# A minibinder against a helical face of a PAS domain-containing protein

The binder covers a mostly helical surface, bordered by loops, on a PAS domain-containing protein from the Rhizobium/Agrobacterium group. The effects described here come from computed structures and computed rankings, and real binding may differ.

Target sequence: MTFWVEHTEKRVNTQYREVGLTTDEVVELASAFRFYGYWRIDLDTGHFFATEDVCRIFGLEPKNGPLNLVALTARIHPDDMPQLMETFERASGERLTYHNIYRIRADAEDYKYVRSVGKFRDKPGTSGEVVGMTYEFFAERPGVTFFLDEPSLPKT

Starting binder sequence: KNEHANKLIRMIVDWAVEESREVVEASGSQEVADLLAELKQKADDFFDRAEAADDGNPADRAEVAKKMRELDRVIKKGHYAVQRERRRLAAQ

Computed backbone of the complex, before any changes:
Amino acid sequence: MTFWVEHTEKRVNTQYREVGLTTDEVVELASAFRFYGYWRIDLDTGHFFATEDVCRIFGLEPKNGPLNLVALTARIHPDDMPQLMETFERASGERLTYHNIYRIRADAEDYKYVRSVGKFRDKPGTSGEVVGMTYEFFAERPGVTFFLDEPSLPKT
Amino acid sequence: KNEHANKLIRMIVDWAVEESREVVEASGSQEVADLLAELKQKADDFFDRAEAADDGNPADRAEVAKKMRELDRVIKKGHYAVQRERRRLAAQ
């Protein structure tokens, strides 16, 4: 009841090309729904690299270079850790894509749900990598949001 | 066997031990020193149980998961204690 694991078929959907969209346009449009955080883990070193959106989702300070894994995992609900590790093992050992839904600290007394997808990626001469993305779950409401593309907007 | 996940958990434990050692050296905090000792004990408990487990046996997997939750709780306690002590030192 607190979380579940969802497996999906491996798919590559290229149908967007039939209606004249580029891959970049698909990424831009998909990004309008959520802030997607991208990450990778080197399986030899344990170094975890992530975009700033991962840090914002987890409430960590962005930095160049690898993130502190202790600080990251400290945000994760302890009851969700065993299933996350099992899913990570399957993604890395079985070379599959898995989806996780799990809880991270929202504030001192609350958790929020996030979803991550990860997949194994070969890196010759190494144990390989796991690459993935993460986003927050939100309750969806009817409404409209416009995003401004002008960084020079007046202050105050 | 869960080789990649266990490697990752070892790395997390190593990071947690390192940050705790740094704070104990800098401040002499008994709270962090005690949590560091518990962390080492819970890590030993987890890795011993994981090595002994038969991955095909559901009861063994459940015991490994239990030890993982116990280890994770100590990692988290230790990390938050380290953060508190670092904030205290920074306020001096």

Binder helix 1 runs from target E89 across the nonpolar M85 and F88 toward L69 and V70. Binder helix 3 lies over target P82, P78 and A74, with binder R73 forming a salt bridge to target D79. Each mutant is made from the incumbent, the best design so far, and compared with it.

## Helix 1 and the N-terminal loop

The first swap is K1E, at a binder lysine that only grazes target E89. Predicted binding is essentially unchanged, and the starting design remains the incumbent. The glutamate makes no lasting contact with the target, so the charge at this end of the chain probably matters little.

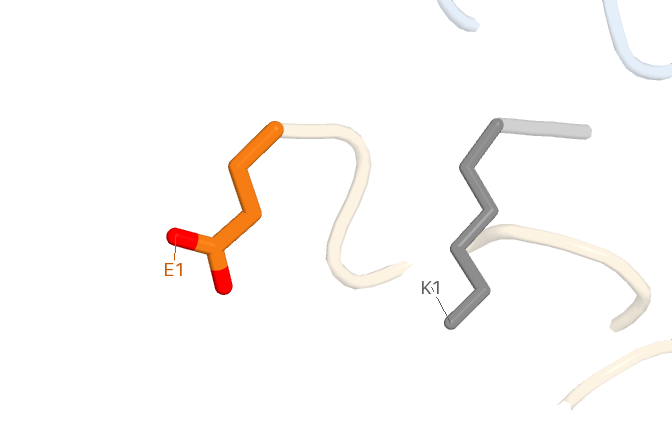
K1E, with the old binder laid onto the new pose, the old side chain gray and the new one orange; target residues, blue in other close-ups, are too distant to be drawn. Only one of the repeated predictions is pictured each time, with dashes for its possible hydrogen bonds; the discussion ignores those that don't recur across predictions.

A16W puts a tryptophan in place of a helix 1 alanine that rests against target V70. The calculation strongly disfavors the mutant. It yields no reliable pose, which suggests that there is too little room here for an indole ring.

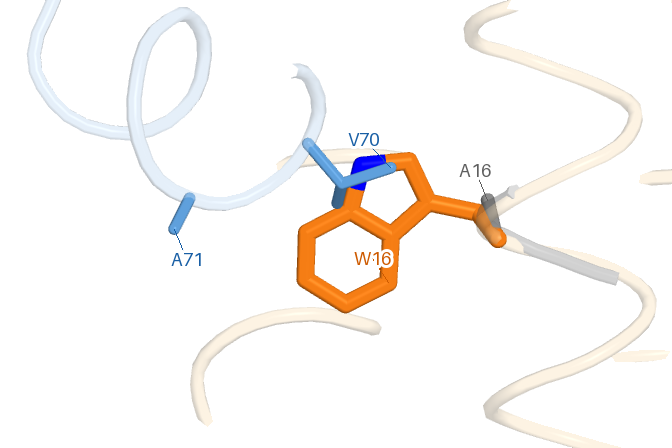
A16W laid onto the earlier design's pose, with target V70 and A71.

K7E reverses the charge of a helix 1 lysine in marginal contact with target S127. The mutant ranks about level with the incumbent and is not kept. The glutamate finds no steady partner, and in this background the position seems to contribute little.

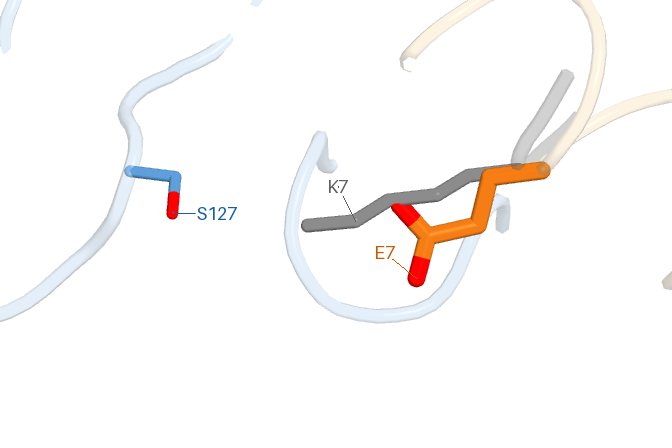
K7E, shown with target S127.

L8A shortens a helix 1 leucine that lies against target M85 and F88. This mutant is a poorer predicted binder. Its placement on the target is uncertain, plausibly because a methyl group cannot fill the nonpolar space that leucine occupies.

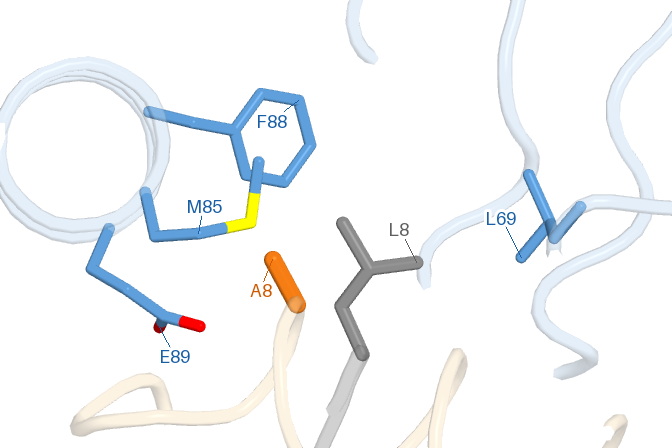
L8A, shown with target L69, M85, F88 and E89.

Farther along helix 1, E19L replaces a glutamate that brushes target N68 and V70. Predicted binding is greatly reduced. No dependable pose emerges, and the faint original contacts do not explain so large a loss.

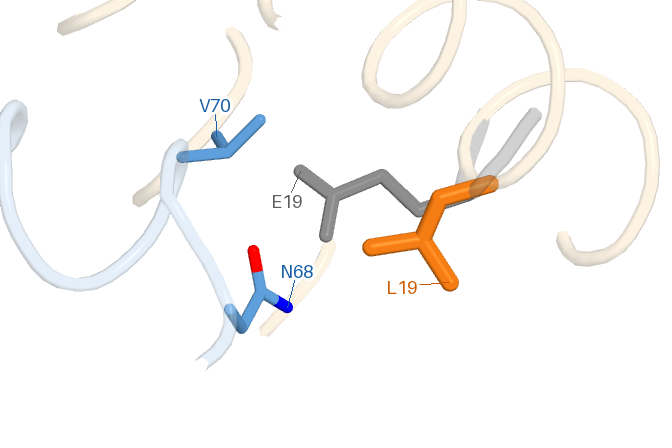
E19L laid onto the earlier design's pose, with target N68 and V70.

W15T exchanges a helix 1 tryptophan, which leans on target L67 and N68, for threonine. The mutant ranks far better and becomes the incumbent. Binder T15 sits against target V70. Elsewhere, binder L8 reaches target I41, binder I12 meets target V70, and binder E19 forms a hydrogen bond to target N68, although binder Y80 loses its hydrogen bond to the backbone of target A74. Removing the bulky ring probably lets helix 1 settle more snugly along its length.

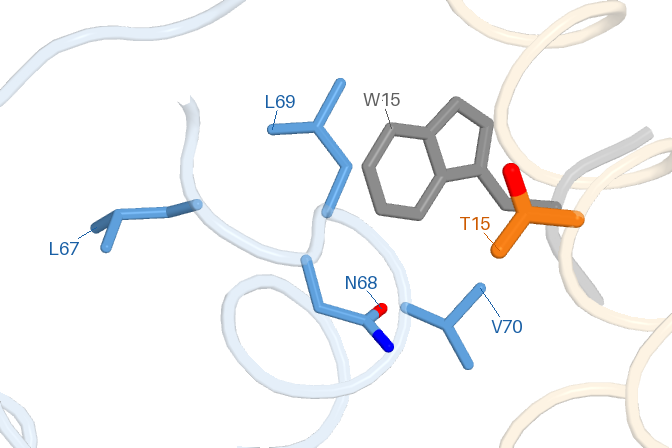
W15T, shown with target L67, N68, L69 and V70.

With T15 in place, H4Q alters a histidine near the start of helix 1 that touches target L43, F88, E89 and S92 and makes a backbone hydrogen bond to E89. The mutant ranks worse. Glutamine keeps that bond and the S92 contact but gives up the other packing, and binder H79 loses target A74. The flat ring appears to cover this patch better than a flexible amide does.

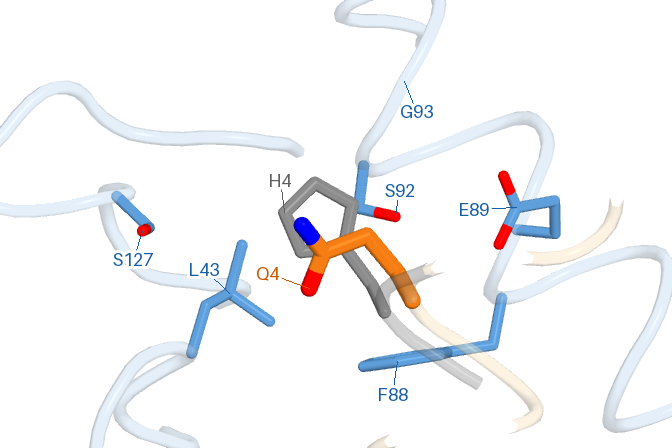
H4Q, shown with target L43, F88, E89, S92, G93 and S127.

## The patches around target A74 and F88

On helix 3, H79Y replaces a histidine that covers target V70, A71 and A74. The calculation shows no clear preference, so the histidine stays. Tyrosine covers the same residues, suggesting that either ring can lie across these small nonpolar side chains.

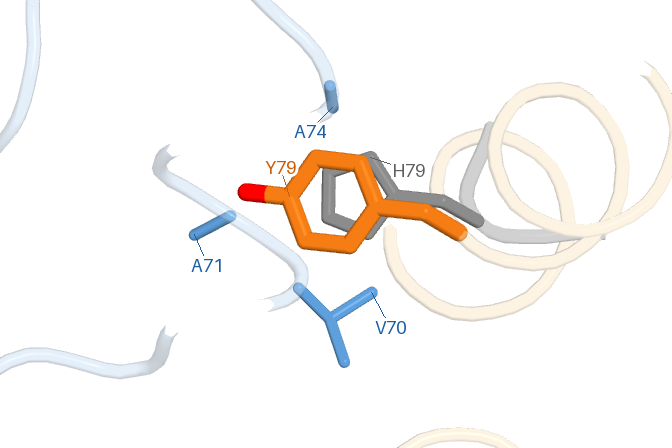
H79Y, shown with target V70, A71 and A74.

L8H revisits the helix 1 leucine, which in the incumbent nestles among target I41, L69, M85 and F88. The result is a much poorer predicted binder. Of those partners, histidine retains only F88. Taken with L8A, this implies that the pocket needs both bulk and nonpolar character: alanine is too small and histidine too polar.

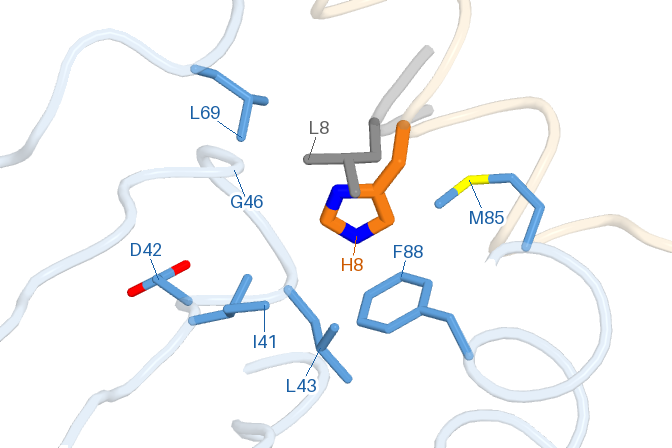
L8H, shown with target residues including I41, L69, M85 and F88.

H79M puts a flexible methionine where the binder's histidine spans target V70, A71 and A74. This mutant ranks far worse. Methionine holds only V70. Contacts gained elsewhere do not compensate: binder L8 with target G46, binder I12 with target T73, and a salt bridge from binder R61 to target E86. Ring shape may matter more at position 79 than hydrophobicity alone.

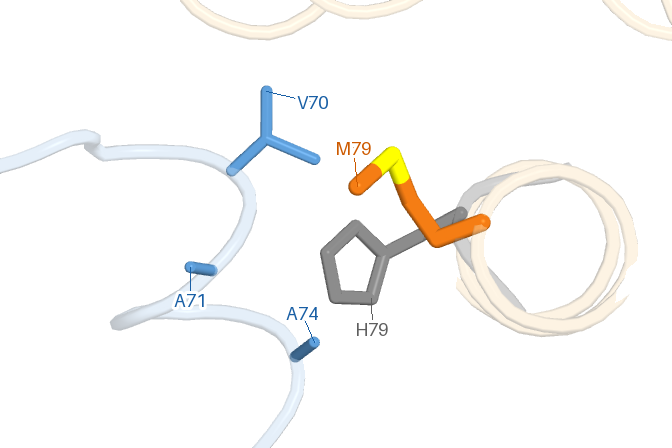
H79M, shown with target V70, A71 and A74.

Y80K changes the neighboring binder tyrosine, which rests on target A74. The calculation disfavors the swap. The lysine lies near target R105, while binder A16 loses target V70 and binder H79 loses target A74. Repulsion between the positive charges and the missing aromatic packing are both plausible causes.

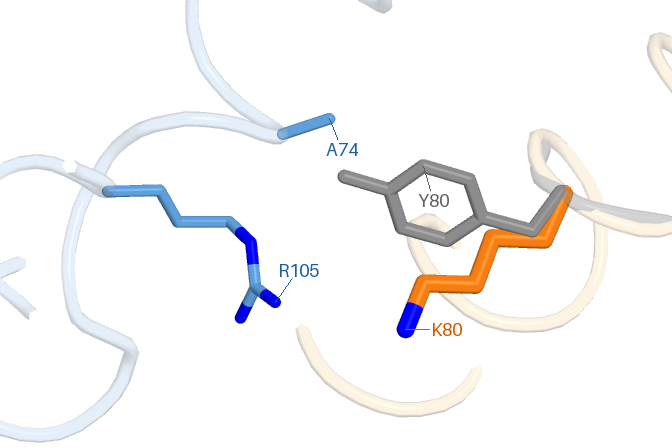
Y80K, shown with target A74 and R105.

## The edges of the interface

In the binder's N-terminal loop, N2Y replaces an asparagine that lies against target E89. Predicted binding is about the same, and the swap is not carried forward. Tyrosine also meets E89, binder L8 gains target G46, and binder Y80 regains its hydrogen bond to the target A74 backbone. Extra contacts in a model do not necessarily raise its rank.

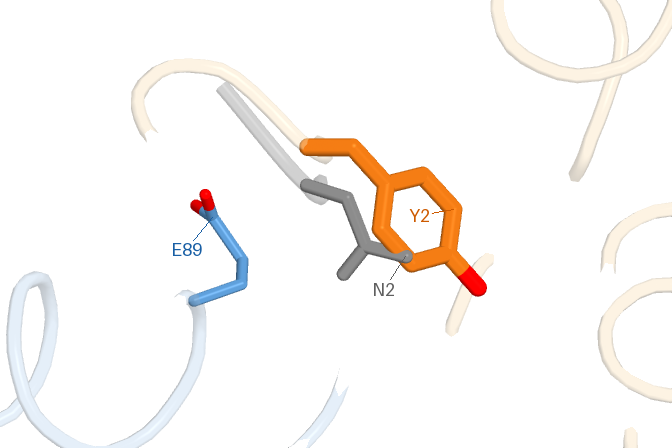
N2Y, shown with target E89.

E19K reverses the charge of the binder glutamate that now hydrogen-bonds to target N68. Predicted binding falls sharply. The calculation cannot place the mutant with confidence. Since leucine also fares badly here, the position may need a hydrogen-bond acceptor or a negative charge, which neither replacement side chain supplies.

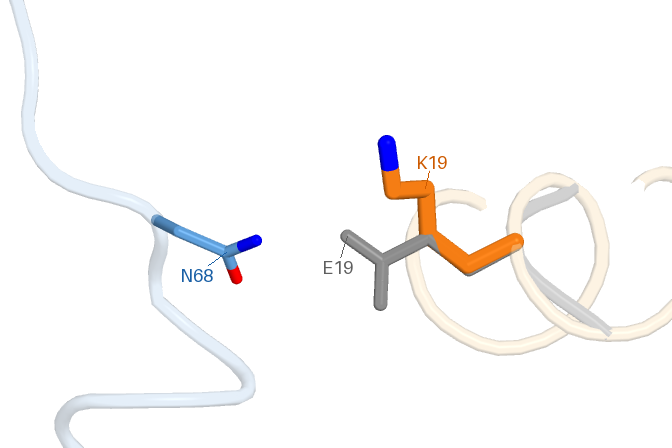
E19K laid onto the earlier design's pose, with target N68.

K76A trims a helix 3 lysine that touches target A74 and hydrogen-bonds to the backbone of target T73 and I76. Predicted binding is improved, and this mutant, which also carries T15, becomes the incumbent. Alanine keeps the A74 contact without the hydrogen bonds. Binder I75 gains target T73, while binder M11 loses target G46. A short, helix-favoring residue may let helix 3 fit more closely, and the lysine's bonds may not repay the cost of immobilizing it and stripping away its water.

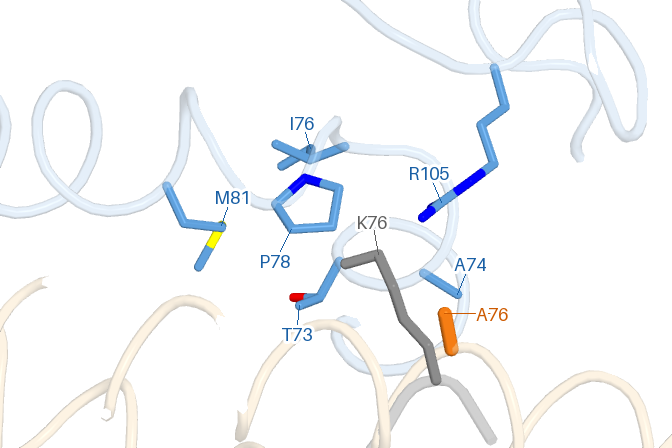
K76A, shown with target T73, A74, I76, P78, M81 and R105.

K7L replaces the helix 1 lysine, which in this incumbent hydrogen-bonds to the backbone of target L43 and D44. The mutant ranks worse. Leucine only skims those residues, though binder M11 recovers target G46. The lost hydrogen bonds are the likely cause. That fits the neutral K7E result, which comes from a design where the lysine has no such bonds to lose.

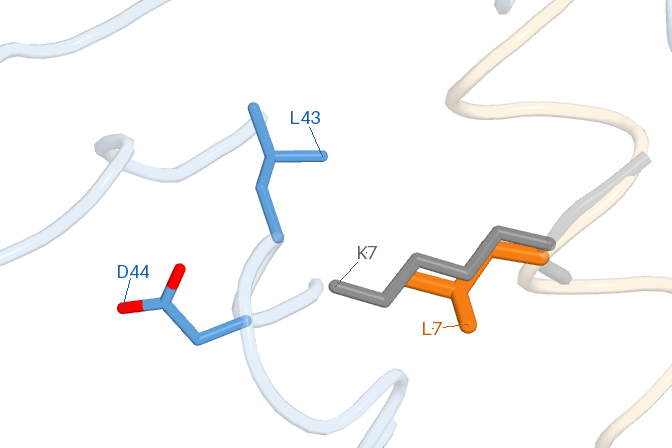
K7L, shown with target L43 and D44.

H79W substitutes tryptophan for the binder histidine lying over target V70, A71 and A74. The swap is strongly disfavored by the calculation. No trustworthy pose results. With tyrosine tolerated and methionine disfavored, the site seems to suit a single flat ring, and the fused indole is probably too wide.

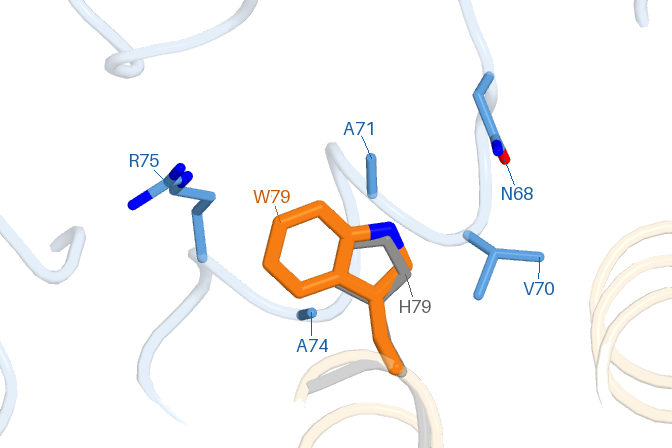
H79W laid onto the earlier design's pose, with target N68, V70, A71, A74 and R75.

## The whole interface

The best design of the series carries W15T and K76A. It ranks far better than the start, and its interface is predicted with confidence.

Final binder sequence: KNEHANKLIRMIVDTAVEESREVVEASGSQEVADLLAELKQKADDFFDRAEAADDGNPADRAEVAKKMRELDRVIAKGHYAVQRERRRLAAQ

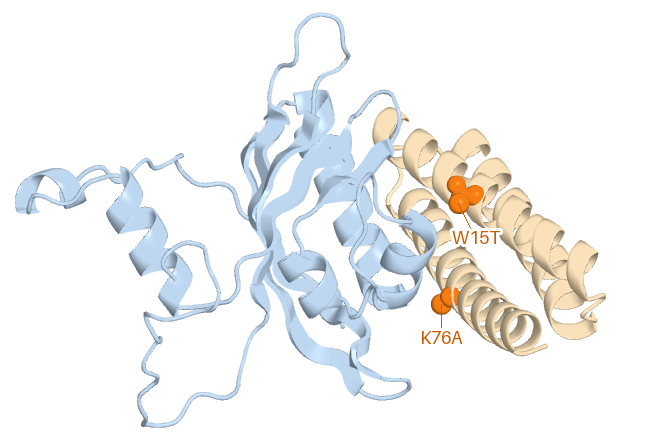
The final complex, with the target pale blue, the binder pale orange, and the side chains changed by W15T and K76A as orange spheres.

On helix 1, the predictions favor a leucine at binder position 8, set among target I41, M85 and F88, with binder H4 covering the adjoining patch. Small side chains suit positions 15 and 16, which face target V70. Polar residues flank this packing: binder E19 bonds to target N68, and binder K7 to the backbone of target L43 and D44.

On helix 3, they favor alanine over lysine at position 76, and a single aromatic ring, histidine or tyrosine, at 79. Binder Y80 adds packing against target A74. In the final model, binder M68 and D72 also cover the target around P78, M81 and P82, and binder R69 and R73 pair with target D79, but no swap tests these positions.

The predictions argue against tryptophan at binder positions 15, 16 and 79, methionine at 79, a small or polar residue at 8, and glutamine at 4. They also disfavor losing the glutamate at 19, putting leucine at 7, and placing lysine at 80 near target R105. The swaps tried at positions 1 and 2 make little difference. Overall, the favored binder fills the pocket beside target F88 and keeps its side chains small where its helices pass closest to the target.